# Tuning a nanobody against a phage T4 protein

The target is the uncharacterized 17.5 kDa protein in the tk-vs intergenic region of Enterobacteria phage T4.

Target sequence: MIVKYIKGDIVALFAEGKNIAHGCNCFHTMGSGVAGQLTKAFPKILEADKLQTEWGDVTKLGSYSVYEKYFRTHKAYCFNLYTQFQPGPNFEYSALMNCMLELNEFGENKLIKPTIYMPRIGAGIGKGNWDIIEGILDTYSSKLEIVIVDWEPLL

Starting nanobody: QLQLVESGGGLVQAGGSMRLSCAASGTIFGFVIGWHRQAPGKQRELVAKIKFGYTIYDDSVKGRFTISRDNTKNTVYLQMNSLKVEDTAVYYCAAYPLRSRGKYYWGQGTQVTVSS

Structure prediction before any mutation:
Amino acid sequence: MIVKYIKGDIVALFAEGKNIAHGCNCFHTMGSGVAGQLTKAFPKILEADKLQTEWGDVTKLGSYSVYEKYFRTHKAYCFNLYTQFQPGPNFEYSALMNCMLELNEFGENKLIKPTIYMPRIGAGIGKGNWDIIEGILDTYSSKLEIVIVDWEPLL
Amino acid sequence: QLQLVESGGGLVQAGGSMRLSCAASGTIFGFVIGWHRQAPGKQRELVAKIKFGYTIYDDSVKGRFTISRDNTKNTVYLQMNSLKVEDTAVYYCAAYPLRSRGKYYWGQGTQVTVSS
């Protein structure tokens, strides 16, 4: 379930050891938006996409790949959610629904309900309607705590 | 557990048409659903697959076969046109599990025989 909205920087949150998710396409491109900033700071996010999935494979649409970053006392996850096939304004609501079903299943396998920080997935470059996207995120996340992060520079 | 049941197979003359159905015991939303076939003495091969509105076909069937789905009936169809003797095989319906790293769910198969 969505538990709150915060102002912040999702790259900084992942660097601090928080779990994050972001939307991406099926063509191994993460050059712009949140994905671009994440992969600039953490190149292994794109490496996980390339190692776990095939370039241009439409069957990965609605699934995810994951980068596990190790910290001294725990690990944090970055979920690459395949919410659109092609780059650009091509967000697909049905793909997000399926991504959330799979991500919620990840939460079912945890002793403690994971908290996952997300931007407004699909509402920017993807041209999705946030009211619909918010409803999907909230409805299909009973085993997760979701925090929506609206970008604001720290300091 | 998802169960898949194929139907619609049988005998058809070359150049004819046939429609296969794959009925699922539950929702197929978000699954990759595919048709595979196994000819005598050959390995099982992909024929077509569908996820949401996206389709992929093996080159040997492009333009002749059409995969489609009806989410309200939890059913996937394979429309086969311009059938050739080489299309003779047991046709299997398959679904990827909800977890992207799991095994396929398989139906029992339906025989398609194309006579010249």

All structures and binding outcomes here are computed predictions, with no measurements behind them.

## The binder's CDR loops

Step 1. What does R99→K do in the binder's CDR3 (numbering sequentially along each chain)?

Prediction: The substitution is predicted to be neutral. Neither version has a reliable pose on the target, so the starting design remains the parent, the best design so far and the base for the next step.

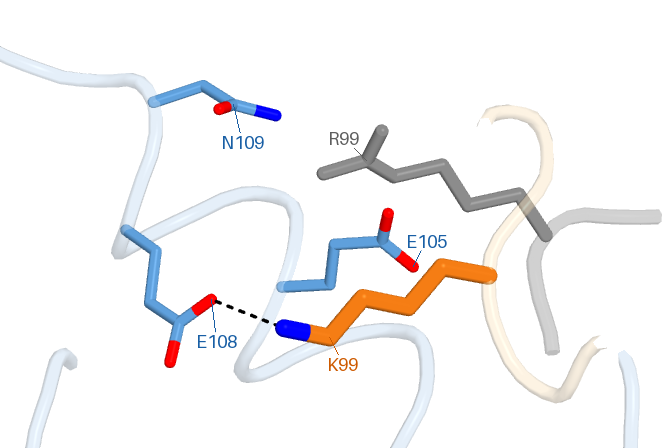
R99→K near target E105, E108 and N109, with the old side chain gray, the new one orange and target residues blue. The close-ups each come from a single predicted structure, whose polar contacts are dashed; the text goes by what most predictions agree on, which may be fewer bonds.

Step 2. What about K51→I and Y54→I in CDR2, with L98→K and R99→A in CDR3?

Prediction: By the model, this variant is no more likely to bind. Its placement stays uncertain, and the substitutions are dropped.

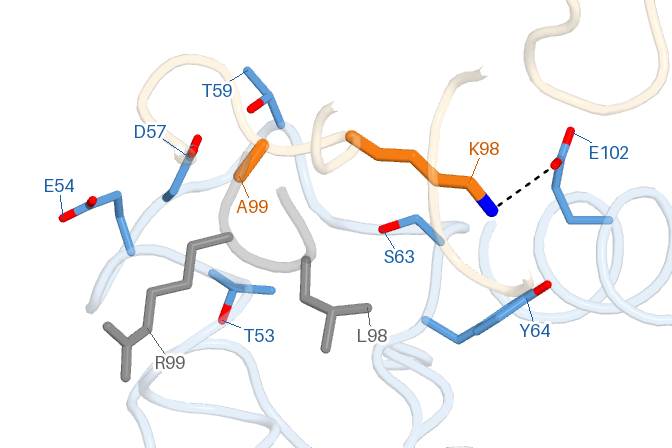
R99→A and L98→K, with the parent overlaid on the new pose, near target D57, T59, Y64 and E102.

Step 3. How do K51→D, F52→V, Y54→M and R101→I fare?

Prediction: Together they are predicted to be neutral. Shedding two positive charges and two aromatic rings yields no dependable pose, and the parent stays.

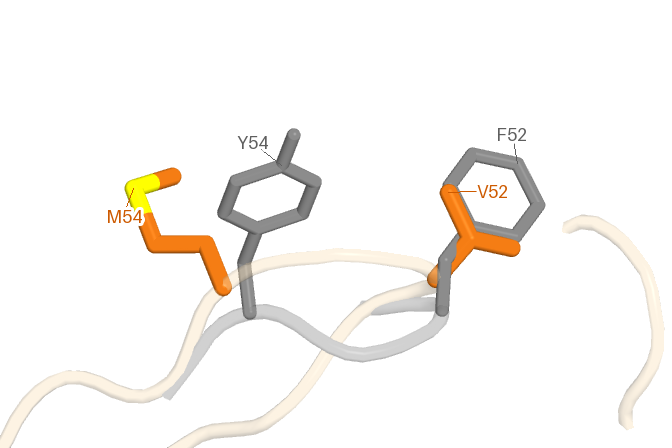
Y54→M and F52→V, overlaid on the new pose, with no target residue close enough to draw.

Step 4. What happens with F29→L in CDR1, plus K51→R and F52→G?

Prediction: This set is also predicted to be neutral and is left behind. There is still no trustworthy interface to interpret.

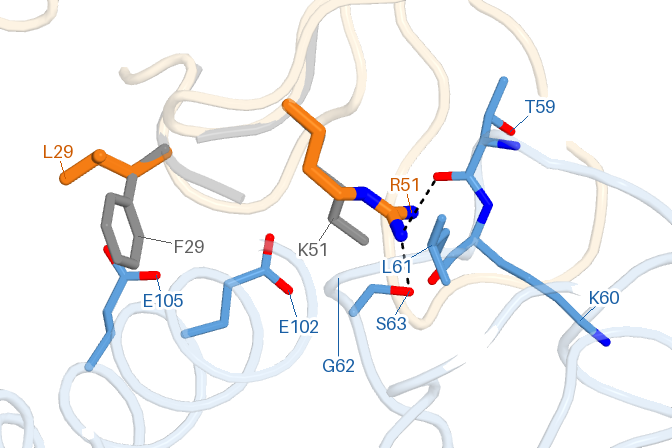
K51→R and F29→L, overlaid on the new pose, near target T59 through S63, E102 and E105.

Step 5. And K51→R alone?

Prediction: The design is slightly more likely to bind, by the model, and becomes the parent. The pose remains unresolved, so contacts cannot explain the gain. The accompanying substitutions in step 4 may have masked it.

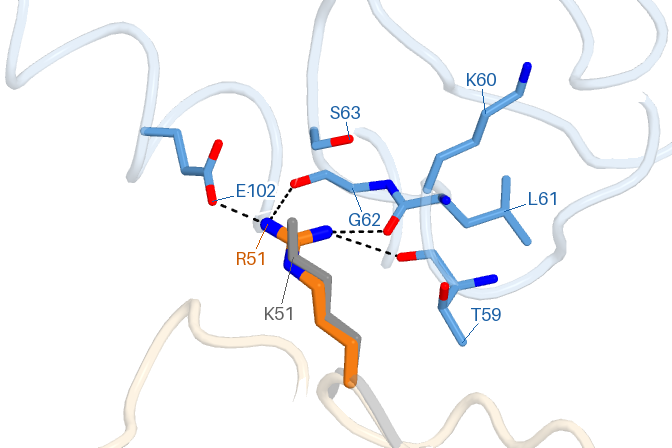
K51→R, overlaid on the new pose, beside target T59 through S63 and E102.

Step 6. What follows from R51→N, L98→W and R99→V?

Prediction: The trio is predicted to be deleterious, so the binder keeps R51. Losing that arginine may contribute, but neither design is placed well enough to show how.

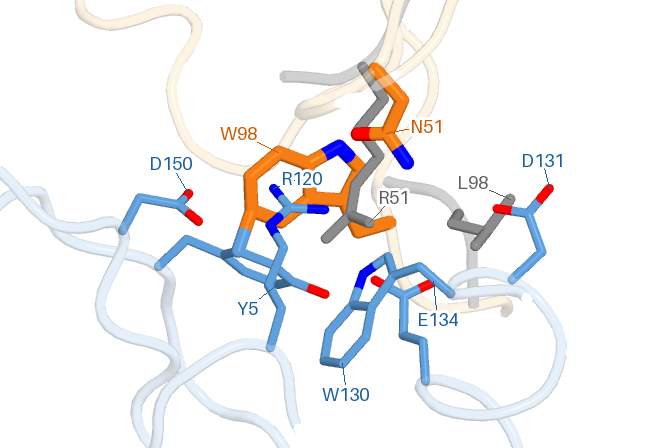
R51→N and L98→W, overlaid on the new pose, near target R120, W130, D131 and E134.

## Around the target's E102 helix

Step 7. What do G30→R, F52→L, P97→R and L98→V do together?

Prediction: By the model, this design is far more likely to bind, and all four substitutions carry forward.

A credible pose now appears. Binder R97 forms salt bridges with target E102 and E105, which lie about a turn apart on a helix. Binder R30 hydrogen-bonds to target N98 and rests against L101 and E102 on that helix. Binder L52 also meets target N98, while binder V98 sits against target K60 and S63.

Matching an acidic helix with arginines is a plausible source of the gain, and removing proline may let CDR3 change shape. No single substitution can take the credit.

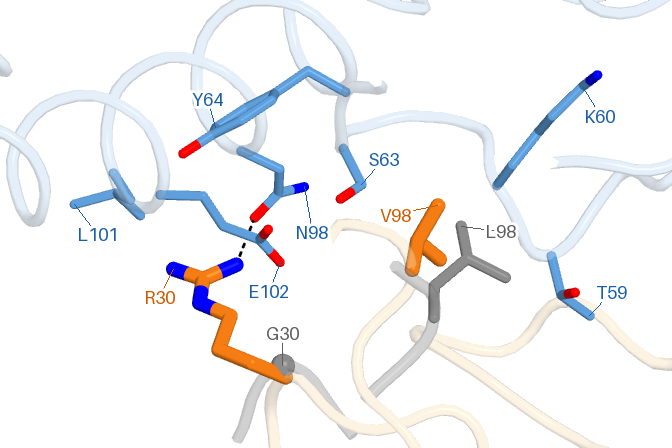
L98→V and G30→R with target K60, S63, N98, L101 and E102.

Step 8. How does the design respond to R51→K, L52→I, R97→K and G102→D?

Prediction: It is much less likely to bind, by the model, and the parent stands.

In the parent, R51 hydrogen-bonds to the target backbone at T59, L61 and G62 and pairs with target E102. The variant docks differently: its K51 keeps the salt bridge but loses the backbone bonds. Binder residue 52 moves from target N98 to Y64 and V66, and binder K97 and D102 find no lasting partner. Lysine preserves charge, but probably cannot replace the spread of hydrogen bonds from arginine's broad guanidinium group.

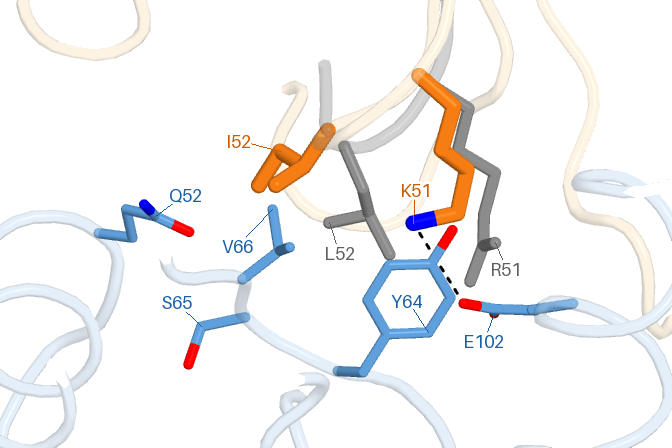
R51→K and L52→I, overlaid on the new pose, near target Y64, V66 and E102.

Step 9. What comes of V32→H, I56→R, V98→N and R101→N?

Prediction: The combination is predicted to be deleterious and is discarded.

Polar contacts do form: binder H32 hydrogen-bonds to target T59, binder R56 pairs with target E54 and D57, and binder N98 bonds to target E102. However, the packing of binder V98 disappears, as do binder R101's bonds to the target backbone at L51 and Q52. Binder R99 also lets go of target Y64 and E105. The new contacts may not repay those losses, since polar groups must shed water to pair up.

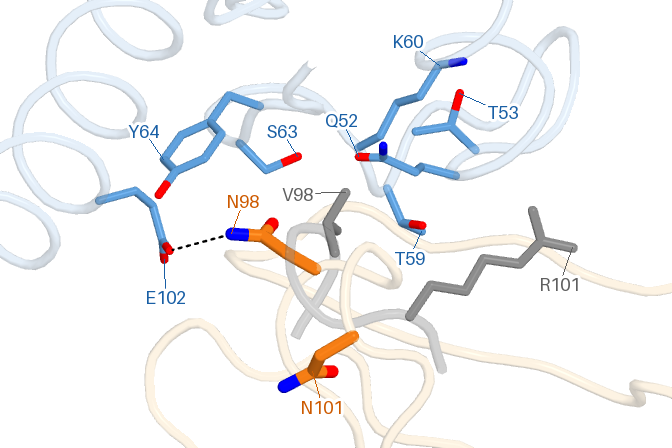
V98→N and R101→N with target Q52, K60, S63 and E102.

Step 10. What is the effect of R99→F, R101→P and G102→D, all in CDR3?

Prediction: They are predicted to be beneficial, and this design becomes the parent.

Binder F99 gives up arginine's salt bridge to target E105 and lies against target Y64 and E102. Binder P101 still touches target Q52 but loses the backbone hydrogen bonds, and binder D102 has no consistent contact. Elsewhere, binder I56 slips off target D57 and T59.

The contacts alone do not explain the gain. The phenyl ring may suit the target tyrosine, and proline may stiffen the loop, but neither is tested alone.

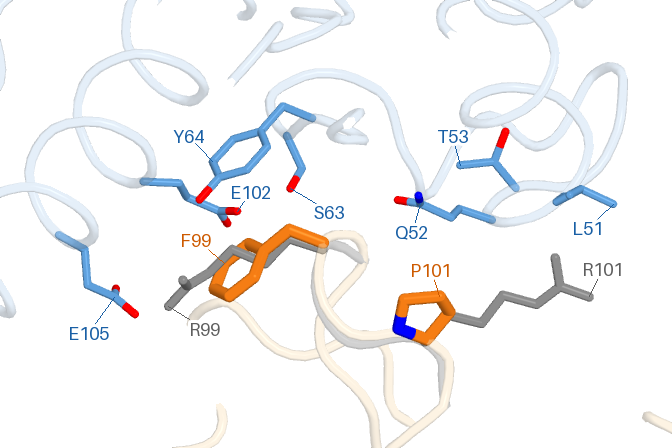
R99→F and R101→P with target Q52, Y64, E102 and E105.

Step 11. Where do R30→K, Y54→W and F99→I lead?

Prediction: The variant is far less likely to bind, by the model, and is set aside.

In the parent, R30 now pairs with target E105, Y54 covers target V58, T59 and L61, and F99 meets target Y64. The variant has no reliable pose. Each substitution is chemically fairly mild, which suggests that side-chain shape matters at one or more of these sites.

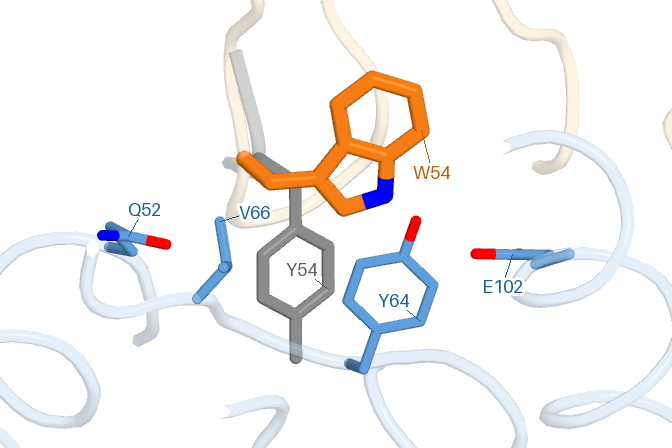
Y54→W, overlaid on the new pose, near target Q52, Y64, V66 and E102.

Step 12. What if the binder takes T55→Y, R97→F and P101→D?

Prediction: These are predicted to be strongly deleterious, leaving the parent in place.

The pose again becomes uncertain. Binder T55 only grazes target V58 in the parent, whereas R97 bridges target E102 and E105. Phenylalanine cannot pair with those glutamates, making it a likely culprit, though the other two substitutions may contribute.

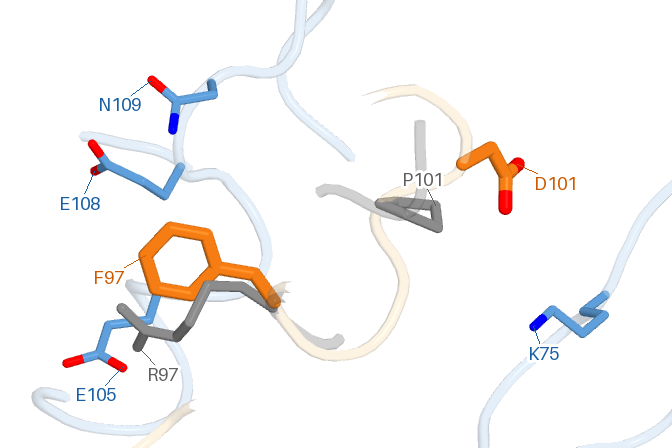
R97→F and P101→D, overlaid on the new pose, near target K75, E105, E108 and N109.

## The target's D57 to Y64 stretch and its neighbors

Step 13. How about K49→N, R51→F and P101→T?

Prediction: By the model, the result is much less likely to bind, and it is not kept.

No convincing pose survives. The parent's K49 pairs with target D57 and its R51 with target E102. Both positive charges are now gone, and a phenyl ring cannot hydrogen-bond to the target backbone, which could account for the drop.

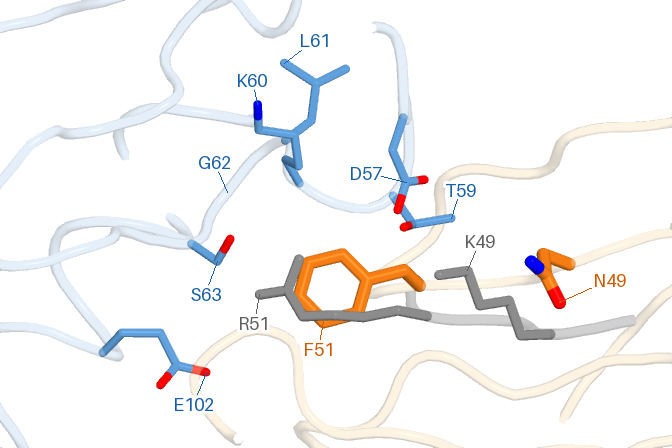
R51→F and K49→N with target D57, T59 through S63 and E102.

Step 14. What do R30→G, R51→K, I56→E and F99→R bring?

Prediction: The set is predicted to be highly deleterious and is dropped.

Binder G30 loses the salt bridge to target E105. Binder K51 reaches target G62, S63 and E102 but misses the backbone of T59 and L61. Binder E56 puts a negative charge beside target D57, where repulsion is likely. Although binder R99 pairs with both helix glutamates and makes a backbone bond to target Y64, binder R97 loses its link to target E102.

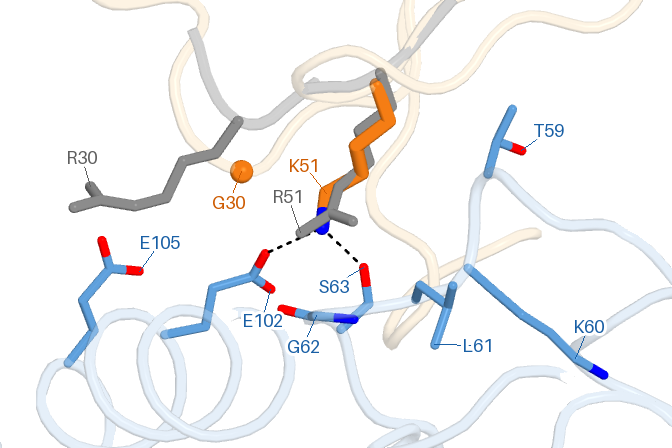
R51→K and R30→G with target T59 through S63, E102 and E105.

Step 15. How do R51→T, Y54→L, Y96→H and P101→S play out?

Prediction: This design is far less likely to bind, by the model, so the parent holds.

Its placement is unreliable. Threonine is probably too short to span target T59, G62 and E102 as binder R51 does, and leucine offers target V58 and L61 less surface than binder Y54. Binder Y96 only brushes target D57 to begin with.

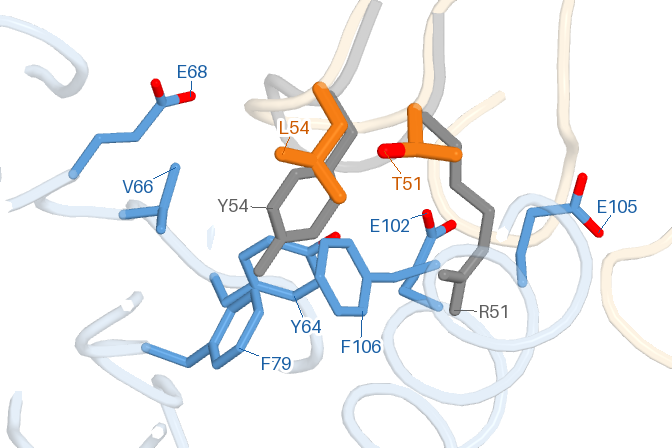
R51→T and Y54→L, overlaid on the new pose, near target Y64, V66, E102 and F106.

Step 16. What happens with R51→Q, F99→M and P101→Y?

Prediction: The three are predicted to be strongly deleterious, and none is retained.

Binder M99 keeps phenylalanine's partners, binder Y101 touches target L51 and Q52, and binder Y54 gains a hydrogen bond to target E92. The clear loss is at binder Q51, which bonds to target S63 but lacks arginine's backbone bonds and salt bridge. Extra contacts elsewhere seem unable to compensate.

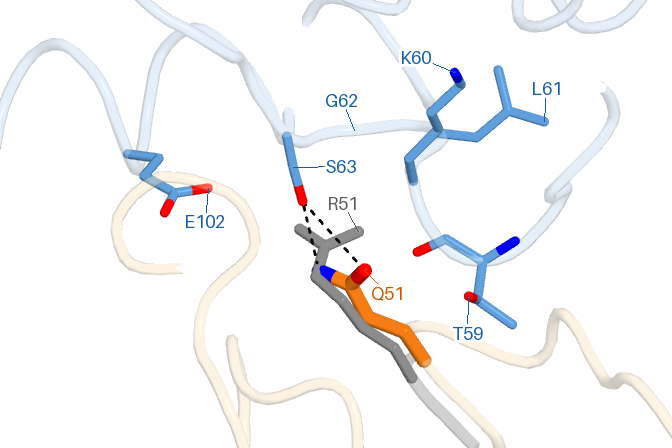
R51→Q with target T59 through S63 and E102.

Step 17. What about V32→Y, R97→K and F99→M?

Prediction: By the model, the variant is much less likely to bind, and the parent is unchanged.

Binder K97 holds target E105 but not E102. Binder M99 shifts toward target V66 and F106, and binder Y32 adds a hydrogen bond to target S63. Meanwhile, binder R51 loses its grip on target T59, perhaps crowded by the tyrosine. Both arginine sites are disturbed, so either could explain the result.

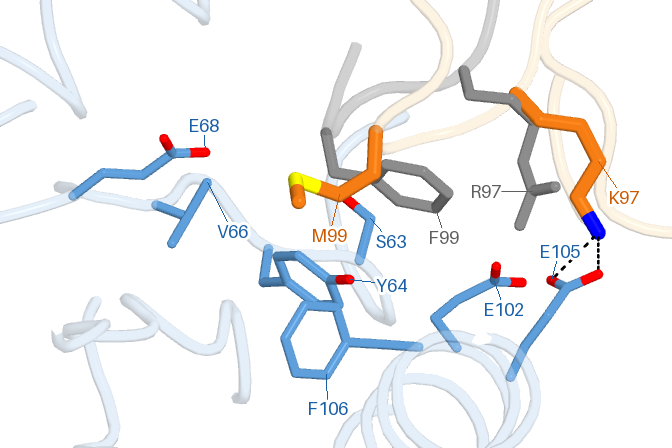
F99→M and R97→K with target Y64, V66, E102, E105 and F106.

Step 18. How does the binder fare with R51→G, T55→A and F99→Y?

Prediction: It is far less likely to bind, by the model, and the substitutions are discarded.

There is no dependable pose to inspect. Glycine removes the whole side chain linking binder position 51 to the target, which seems more disruptive than trimming T55 or adding a hydroxyl to F99.

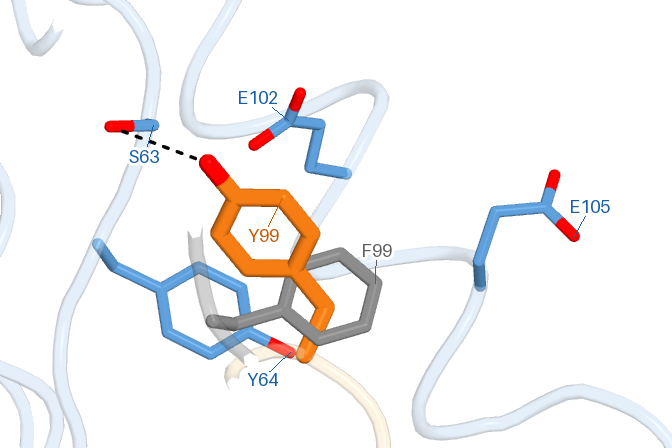
F99→Y with target S63, Y64, E102 and E105.

Step 19. What do Y54→F, I56→R and R97→H do?

Prediction: They are predicted to be highly deleterious, and the parent remains.

The variant cannot be placed with confidence. Histidine is shorter than arginine and mostly uncharged at neutral pH, so it is probably a poor partner for target E102 and E105. The two CDR2 substitutions may also upset packing on target V58.

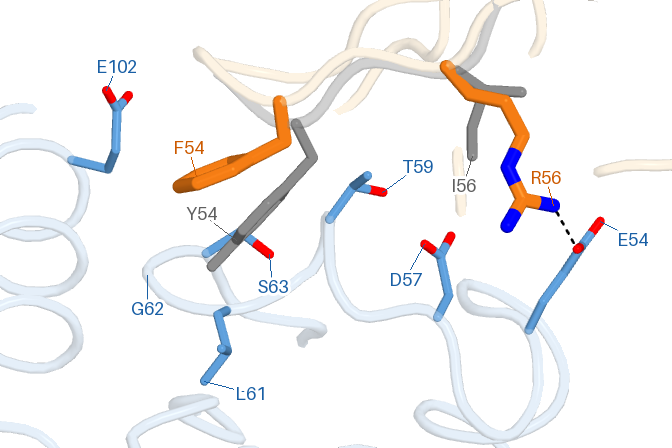
Y54→F and I56→R, overlaid on the new pose, near target E54, D57, T59 and L61.

## The whole interface

The best design comes from step 10. It carries G30→R, K51→R, F52→L, P97→R, L98→V, R99→F, R101→P and G102→D. By the model, it has a confident interface and is far more likely to bind than the start.

Final sequence: QLQLVESGGGLVQAGGSMRLSCAASGTIFRFVIGWHRQAPGKQRELVAKIRLGYTIYDDSVKGRFTISRDNTKNTVYLQMNSLKVEDTAVYYCAAYRVFSPDKYYWGQGTQVTVSS

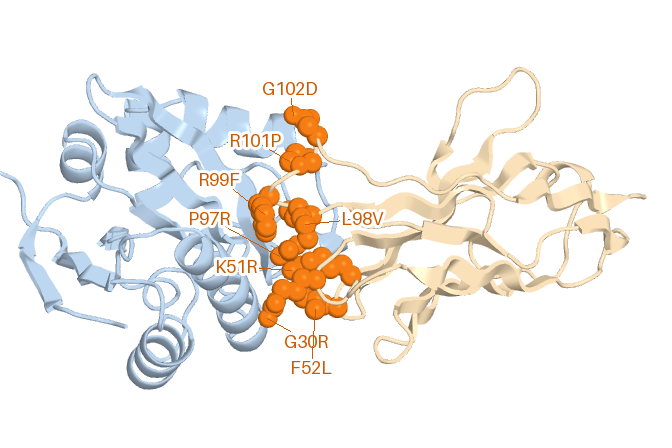
The final complex, with the target pale blue, the binder pale orange and side chains that differ from the start as orange spheres.

The predictions favor long, positively charged side chains facing this target's acidic residues. Binder R51 ties the target backbone at T59, L61 and G62 to E102, and binder R97 spans target E102 and E105. Binder R30 and K49 add salt bridges to target E105 and D57, respectively. Only R51 shows a benefit in isolation, and a slight one; the other preferences are inferred from grouped substitutions.

Around those charges, the predictions favor nonpolar and aromatic packing: binder V32, Y54 and I56 on the target's V58 to L61 stretch, L52 on target N98, V98 on target K60 and S63, F99 on target Y64, and P101 on target Q52.

They argue against replacing binder R51 or R97, even with lysine, against placing an acid beside target D57, and against trading established contacts for scattered new polar ones.